# Reading the interface of a minibinder against an actin-depolymerizing factor

The binder covers an exposed helix on its target, the plant protein actin-depolymerizing factor 10-like from Pentapetalae, along with a neighboring strand and nearby loops. This surface mixes nonpolar side chains with charged ones, and the 70-residue minibinder lays two helices against it. All structures and binding effects described here are computed predictions, not measurements.

Target sequence: MANSSSGMYVNDDCKLKFLELKAKRNYRFIVYKIDEQTQQVIVDKLGGPQETYEDFTNSLPEHECRYAVFDYDFTTDENCQKSKIFFFAWSPDGSRVRSKMLYASSKDKFKRQLDGIQAELQATDPSEMTLDIIKARAL

Starting binder sequence: QRPLTEEERERLKVIKAELFAIAYKIYLQLEEVEAAEPKTEESDRRLRNLERRFGRIFKIYWKVEKRINQ

Each variant is built on and compared with the template, the best design so far.

## 1. Phenylalanine 58 to histidine

Phe58, on the binder's second helix, rests against the target's Lys100 and Ala104. Swapped into the template, histidine is predicted to impair binding. His58 keeps the contact with Lys100 but loses Ala104, suggesting that a smaller, more polar ring covers this patch less well. The template stays.

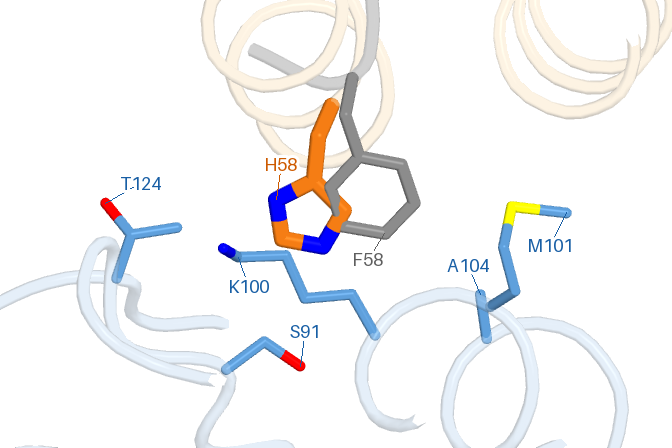
Phenylalanine 58 (gray) to histidine (orange), with target residues Ser91, Lys100, Met101, Ala104 and Thr124 in blue. These views use one predicted model apiece and draw its polar contacts as dashes; a bond that most other predictions lack is treated as absent in the text.

## 2. Lysine 16 to arginine, glutamate 31 to aspartate, phenylalanine 58 to tyrosine

On the binder's first helix, Lys16 has no stable partner and Glu31 forms a salt bridge with target Arg98. Phe58 sits as before. Together, the mutations loosen the predicted hold and are set aside.

Arg16 only grazes target Asp108, and the shorter Asp31 scarcely reaches Arg98. Tyr58 hydrogen-bonds to target Ser91 but loses Ala104. The new bond may not repay the lost packing, though no single mutation can be blamed.

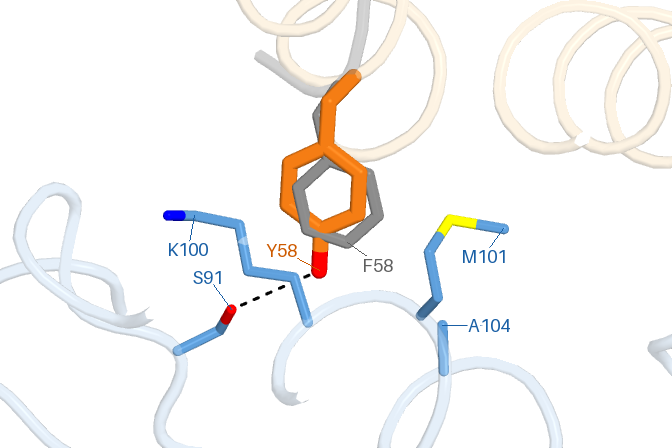
Phenylalanine 58 to tyrosine, beside target Ser91, Lys100, Met101 and Ala104.

## 3. Glutamate 31 to isoleucine

Here the binder's partner for target Arg98 becomes nonpolar. We'd expect binding on par with the template's, so the mutation is not kept. Ile31 makes no lasting contact, and the salt bridge from binder Lys59 to target Asp93 also disappears. Both bridges seem dispensable, perhaps because water solvates exposed charges well.

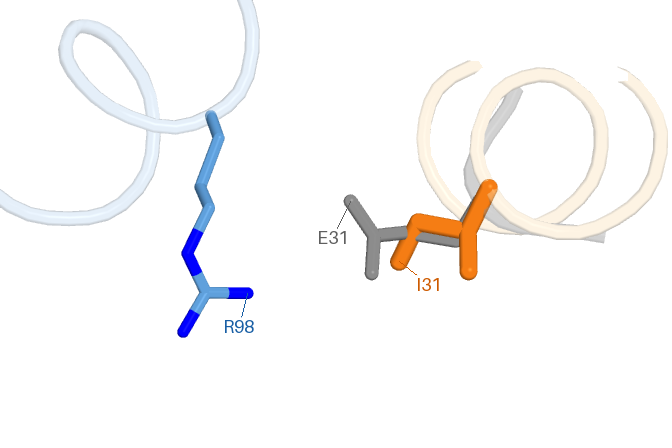
Glutamate 31 to isoleucine, beside target Arg98.

## 4. Phenylalanine 58 to glutamine

A flexible amide replaces the ring lying against target Lys100 and Ala104. In silico, this should lower affinity sharply. Gln58 only brushes target Ser91 and Lys100, and contacts farther along the binder's second helix are lost. The ring probably helps seat that helix, and it stays in the template.

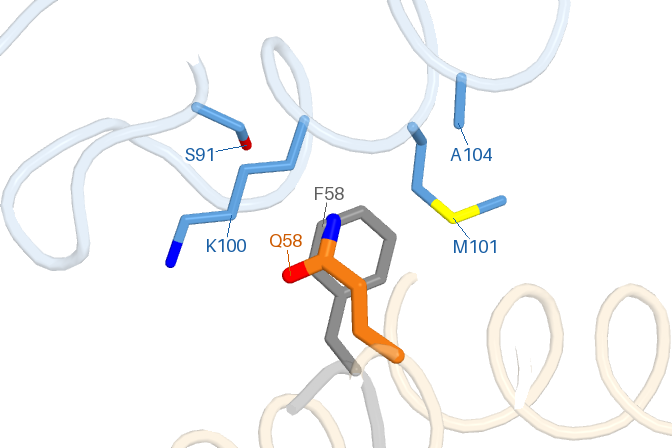
Phenylalanine 58 to glutamine, beside target Ser91, Lys100, Met101 and Ala104.

## 5. Alanine 23 to glutamate, phenylalanine 54 to leucine, glutamate 65 to phenylalanine

Ala23, on the binder's first helix, grazes target Met101. On the second, Phe54 covers target Val97, Lys100 and Met101, while Glu65 pairs with target Lys107 and touches Gln122. With these mutations, the binder is expected to bind far less tightly, and the template stays.

No reliable bound arrangement emerges, so contacts cannot explain the result. A charge beside nonpolar Met101, a lost ring and a lost salt bridge are all plausible causes.

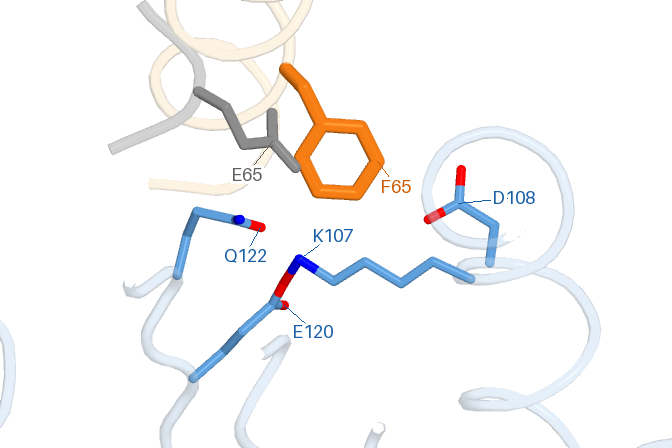
Glutamate 65 to phenylalanine, with target Lys107, Asp108, Glu120 and Gln122.

## 6. Tyrosine 27 to valine, leucine 30 to methionine, glutamate 65 to lysine

On the binder's first helix, Tyr27 hydrogen-bonds to target Arg98 and lies against it and Met101, while Leu30 touches target Val97. Glu65 is the partner of target Lys107. Predicted binding moves steeply downward, and nothing is kept.

The binder's placement is again uncertain. Removing the tyrosine ring or putting a positive charge near Lys107 could be costly, but the effects cannot be separated.

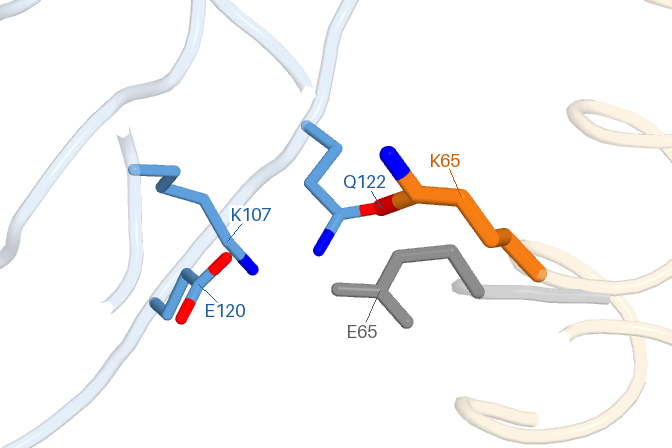
Glutamate 65 to lysine, with target Lys107, Glu120 and Gln122.

## 7. Tyrosine 61 to alanine

Tyr61, on the binder's second helix, only skims target Ala104. Trimming it to alanine impairs modelled binding, so tyrosine stays. Ala61 has no stable contact, and binder Phe20 loses target Met101 and Ser105, although contacts appear at target Gln122 and Ala123. The tyrosine may help set the angle at which the binder sits.

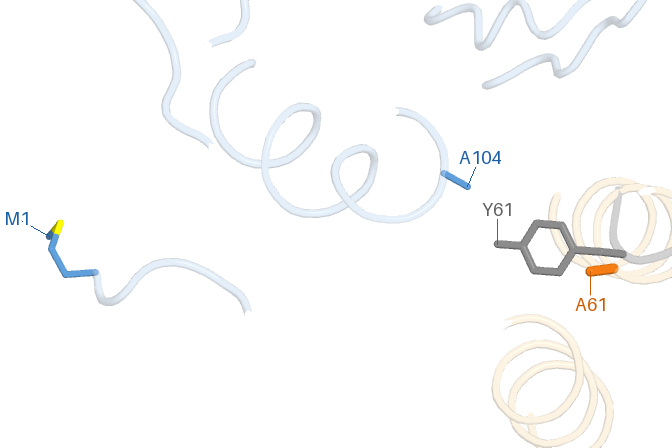
Tyrosine 61 to alanine, with target Met1 and Ala104.

## 8. Alanine 23 to valine, leucine 30 to valine, phenylalanine 54 to methionine

These binder residues all face the target helix: Ala23 near Met101, Leu30 on Val97, and Phe54 across Val97, Lys100 and Met101. The computed effect is a much looser hold, and the template is unchanged.

Val23 now presses on Met101, but Val30 loses Val97 and Met54 retains only Val97. Binder Phe58 also shifts from target Ala104 to Met101. Poorer coverage of the helix is a likely reason, without singling out one mutation.

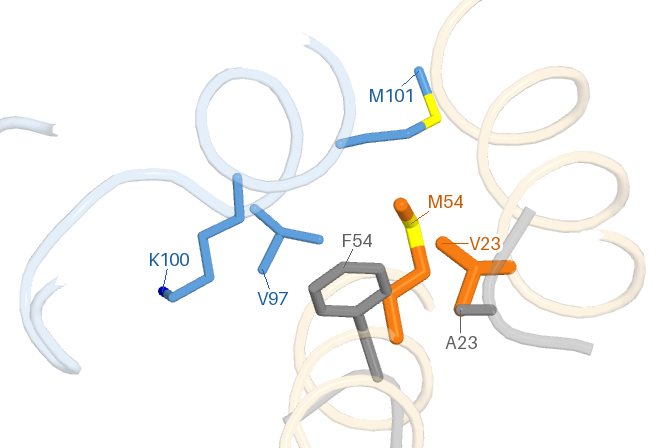
Phenylalanine 54 to methionine and alanine 23 to valine, with target Val97, Lys100 and Met101.

## 9. Glutamate 65 to aspartate

Binder Glu65 bridges to target Lys107 and touches Gln122, but also lies near the target's acidic Asp108 and Glu120. For the aspartate variant, we'd expect stronger binding than the template's.

Asp65 keeps the bridge and both acidic neighbors. Elsewhere, binder Lys16 pairs with target Asp108, Phe58 gains target Met101, and Tyr61 settles on target Ala104, while some other contacts lapse. The shorter side chain may let the helices seat better. Asp65 enters the template.

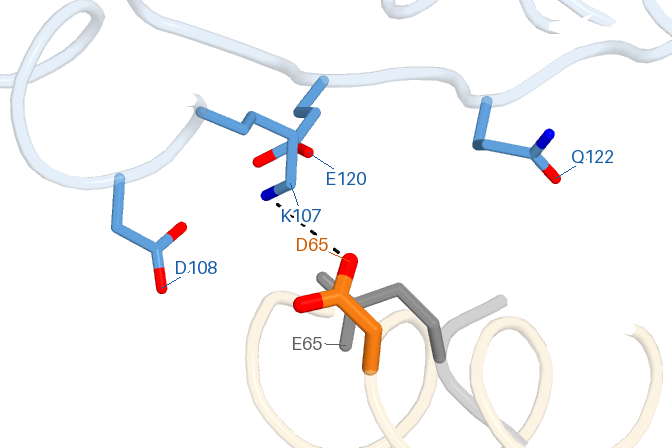
Glutamate 65 to aspartate, beside target Lys107, Asp108, Glu120 and Gln122.

## 10. Tyrosine 24 to asparagine

Tyr24, on the binder's first helix, leans on target Met101. In silico, asparagine should leave affinity about the same. Asn24 still touches Met101, so a large ring seems unnecessary here. The template retains tyrosine.

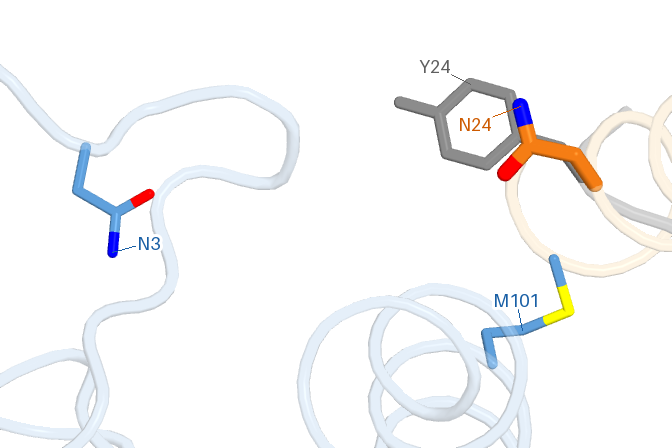
Tyrosine 24 to asparagine, with target Asn3 and Met101.

## 11. Phenylalanine 58 to aspartate

Binder Phe58 now contacts target Lys100, Met101 and Ala104. With aspartate, the binder is expected to bind far less tightly, and no dependable pose is found. Although Lys100 is positive, this site probably calls for nonpolar packing, and burying a carboxylate is expensive. Phe58 stays.

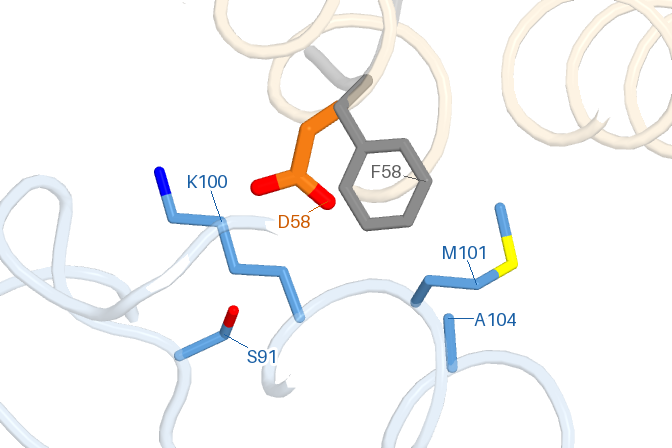
Phenylalanine 58 to aspartate, with target Ser91, Lys100, Met101 and Ala104.

## 12. Glutamine 70 to aspartate

The binder's last residue, Gln70, lightly touches target Arg137. Predicted binding shows no clear movement either way. Asp70 forms a salt bridge with Arg137, but a bridge at a presumably mobile chain end may be worth little. The mutation is not carried forward.

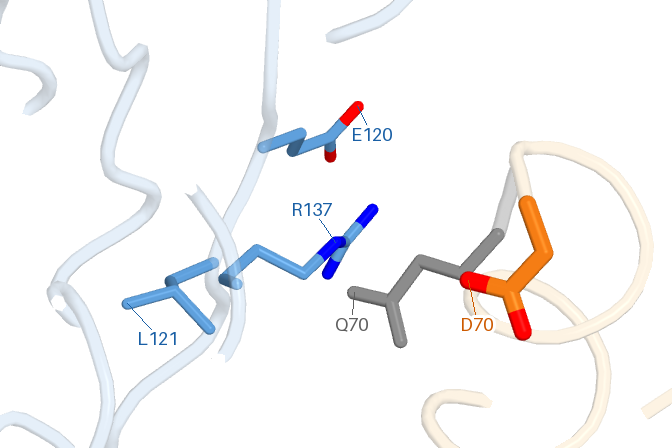
Glutamine 70 to aspartate, with target Glu120, Leu121 and Arg137.

## 13. Phenylalanine 54 to histidine

Binder Phe54 spans target Val97, Lys100 and Met101. Placed in the template, histidine boosts predicted binding and is kept.

His54 holds Val97 and Met101 but not Lys100. Target Met101 also gains binder Ala23 and loses binder Tyr27. The contacts offer no clear explanation, though a compact, more polar ring may suit a nonpolar patch bordered by charges.

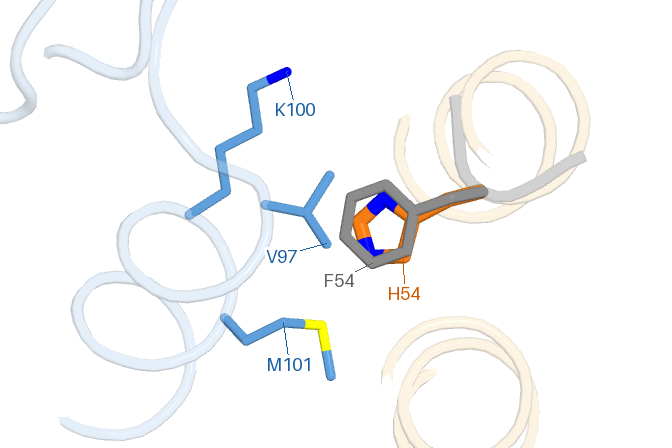
Phenylalanine 54 to histidine, beside target Val97, Lys100 and Met101.

## 14. Leucine 30 to isoleucine

Binder Leu30 touches target Val97. With its isomer, the modelled hold is neither tighter nor looser. Ile30 reaches the same valine, and binder Tyr27 regains target Met101. Either branching pattern seems to fit, and the template keeps leucine.

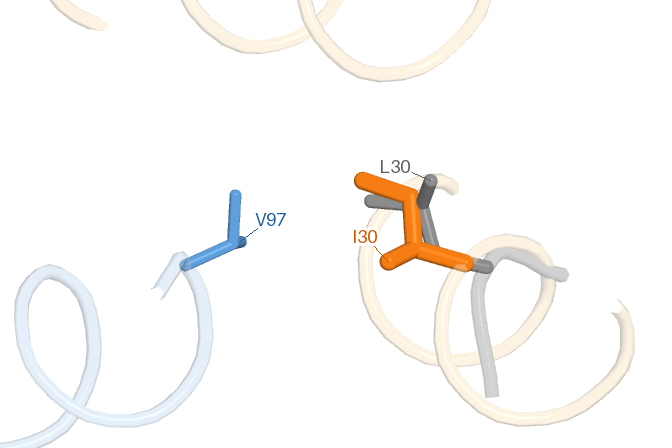
Leucine 30 to isoleucine, beside target Val97.

## 15. Histidine 54 to methionine

Binder His54 lies on target Val97 and Met101. For the methionine variant, we'd expect much weaker binding than the template's. Met54 touches only Val97, and binder Ala23 also loses Met101. A flat ring probably fits here better than a flexible chain, consistent with variants 5 and 8. His54 stays.

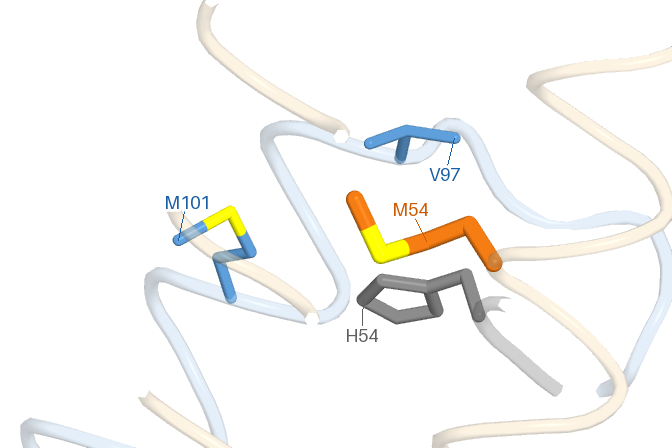
Histidine 54 to methionine, with target Val97 and Met101.

## 16. Leucine 30 to valine, tryptophan 62 to leucine, lysine 66 to glutamine

Binder Leu30 touches target Val97. On the second helix, Trp62 currently contacts target Ala104, Lys107 and Gln122, while Lys66 has no stable partner. With these mutations, the binder is expected to bind more tightly, and all are kept.

Val30 loses Val97, and Leu62 retains only Gln122. Gln66 lies along target Leu121 and Gln122 and hydrogen-bonds to the latter's backbone, while binder His54 gains target Lys100. Less bulk and a neutral amide may help the helix meet the strand, but the credit belongs to the set.

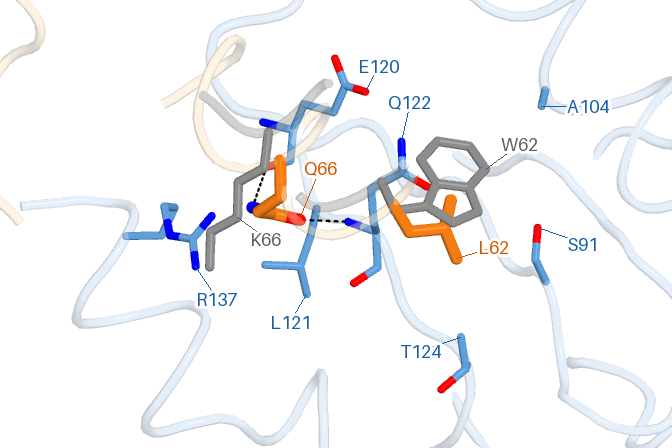
Tryptophan 62 to leucine and lysine 66 to glutamine, with target residues including Ala104, Leu121 and Gln122.

## What this target wants from a binder

Variant 16 is the best overall and is predicted to bind far better than the start, with a confidently modelled interface. It carries Val30, His54, Leu62, Asp65 and Gln66.

Final binder sequence: QRPLTEEERERLKVIKAELFAIAYKIYLQVEEVEAAEPKTEESDRRLRNLERRHGRIFKIYLKVDQRINQ

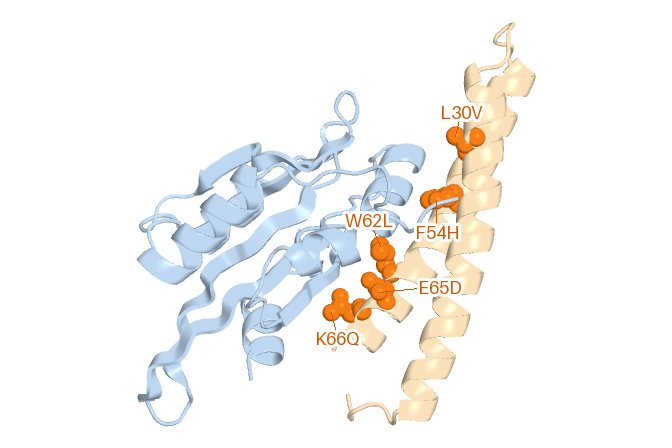
The final complex, with the target pale blue, the binder pale orange and side chains that differ from the start as orange spheres.

The predictions favor rings over the target's Val97, Lys100, Met101 and Ala104: phenylalanine at binder position 58, histidine ahead of phenylalanine at 54, and a supporting tyrosine at 61. Binder Phe20 and Tyr27 also cover this helix, though neither is tested alone. Near target Lys107, they favor a short acid at binder position 65. Along the target strand, they favor leucine at 62 and glutamine at 66, tested only together with valine at 30.

Binder positions 24, 30, 31 and 70 appear tolerant, and peripheral salt bridges add little predicted affinity. The changes to avoid are polar or charged replacements at 58, methionine at 54 and alanine at 61.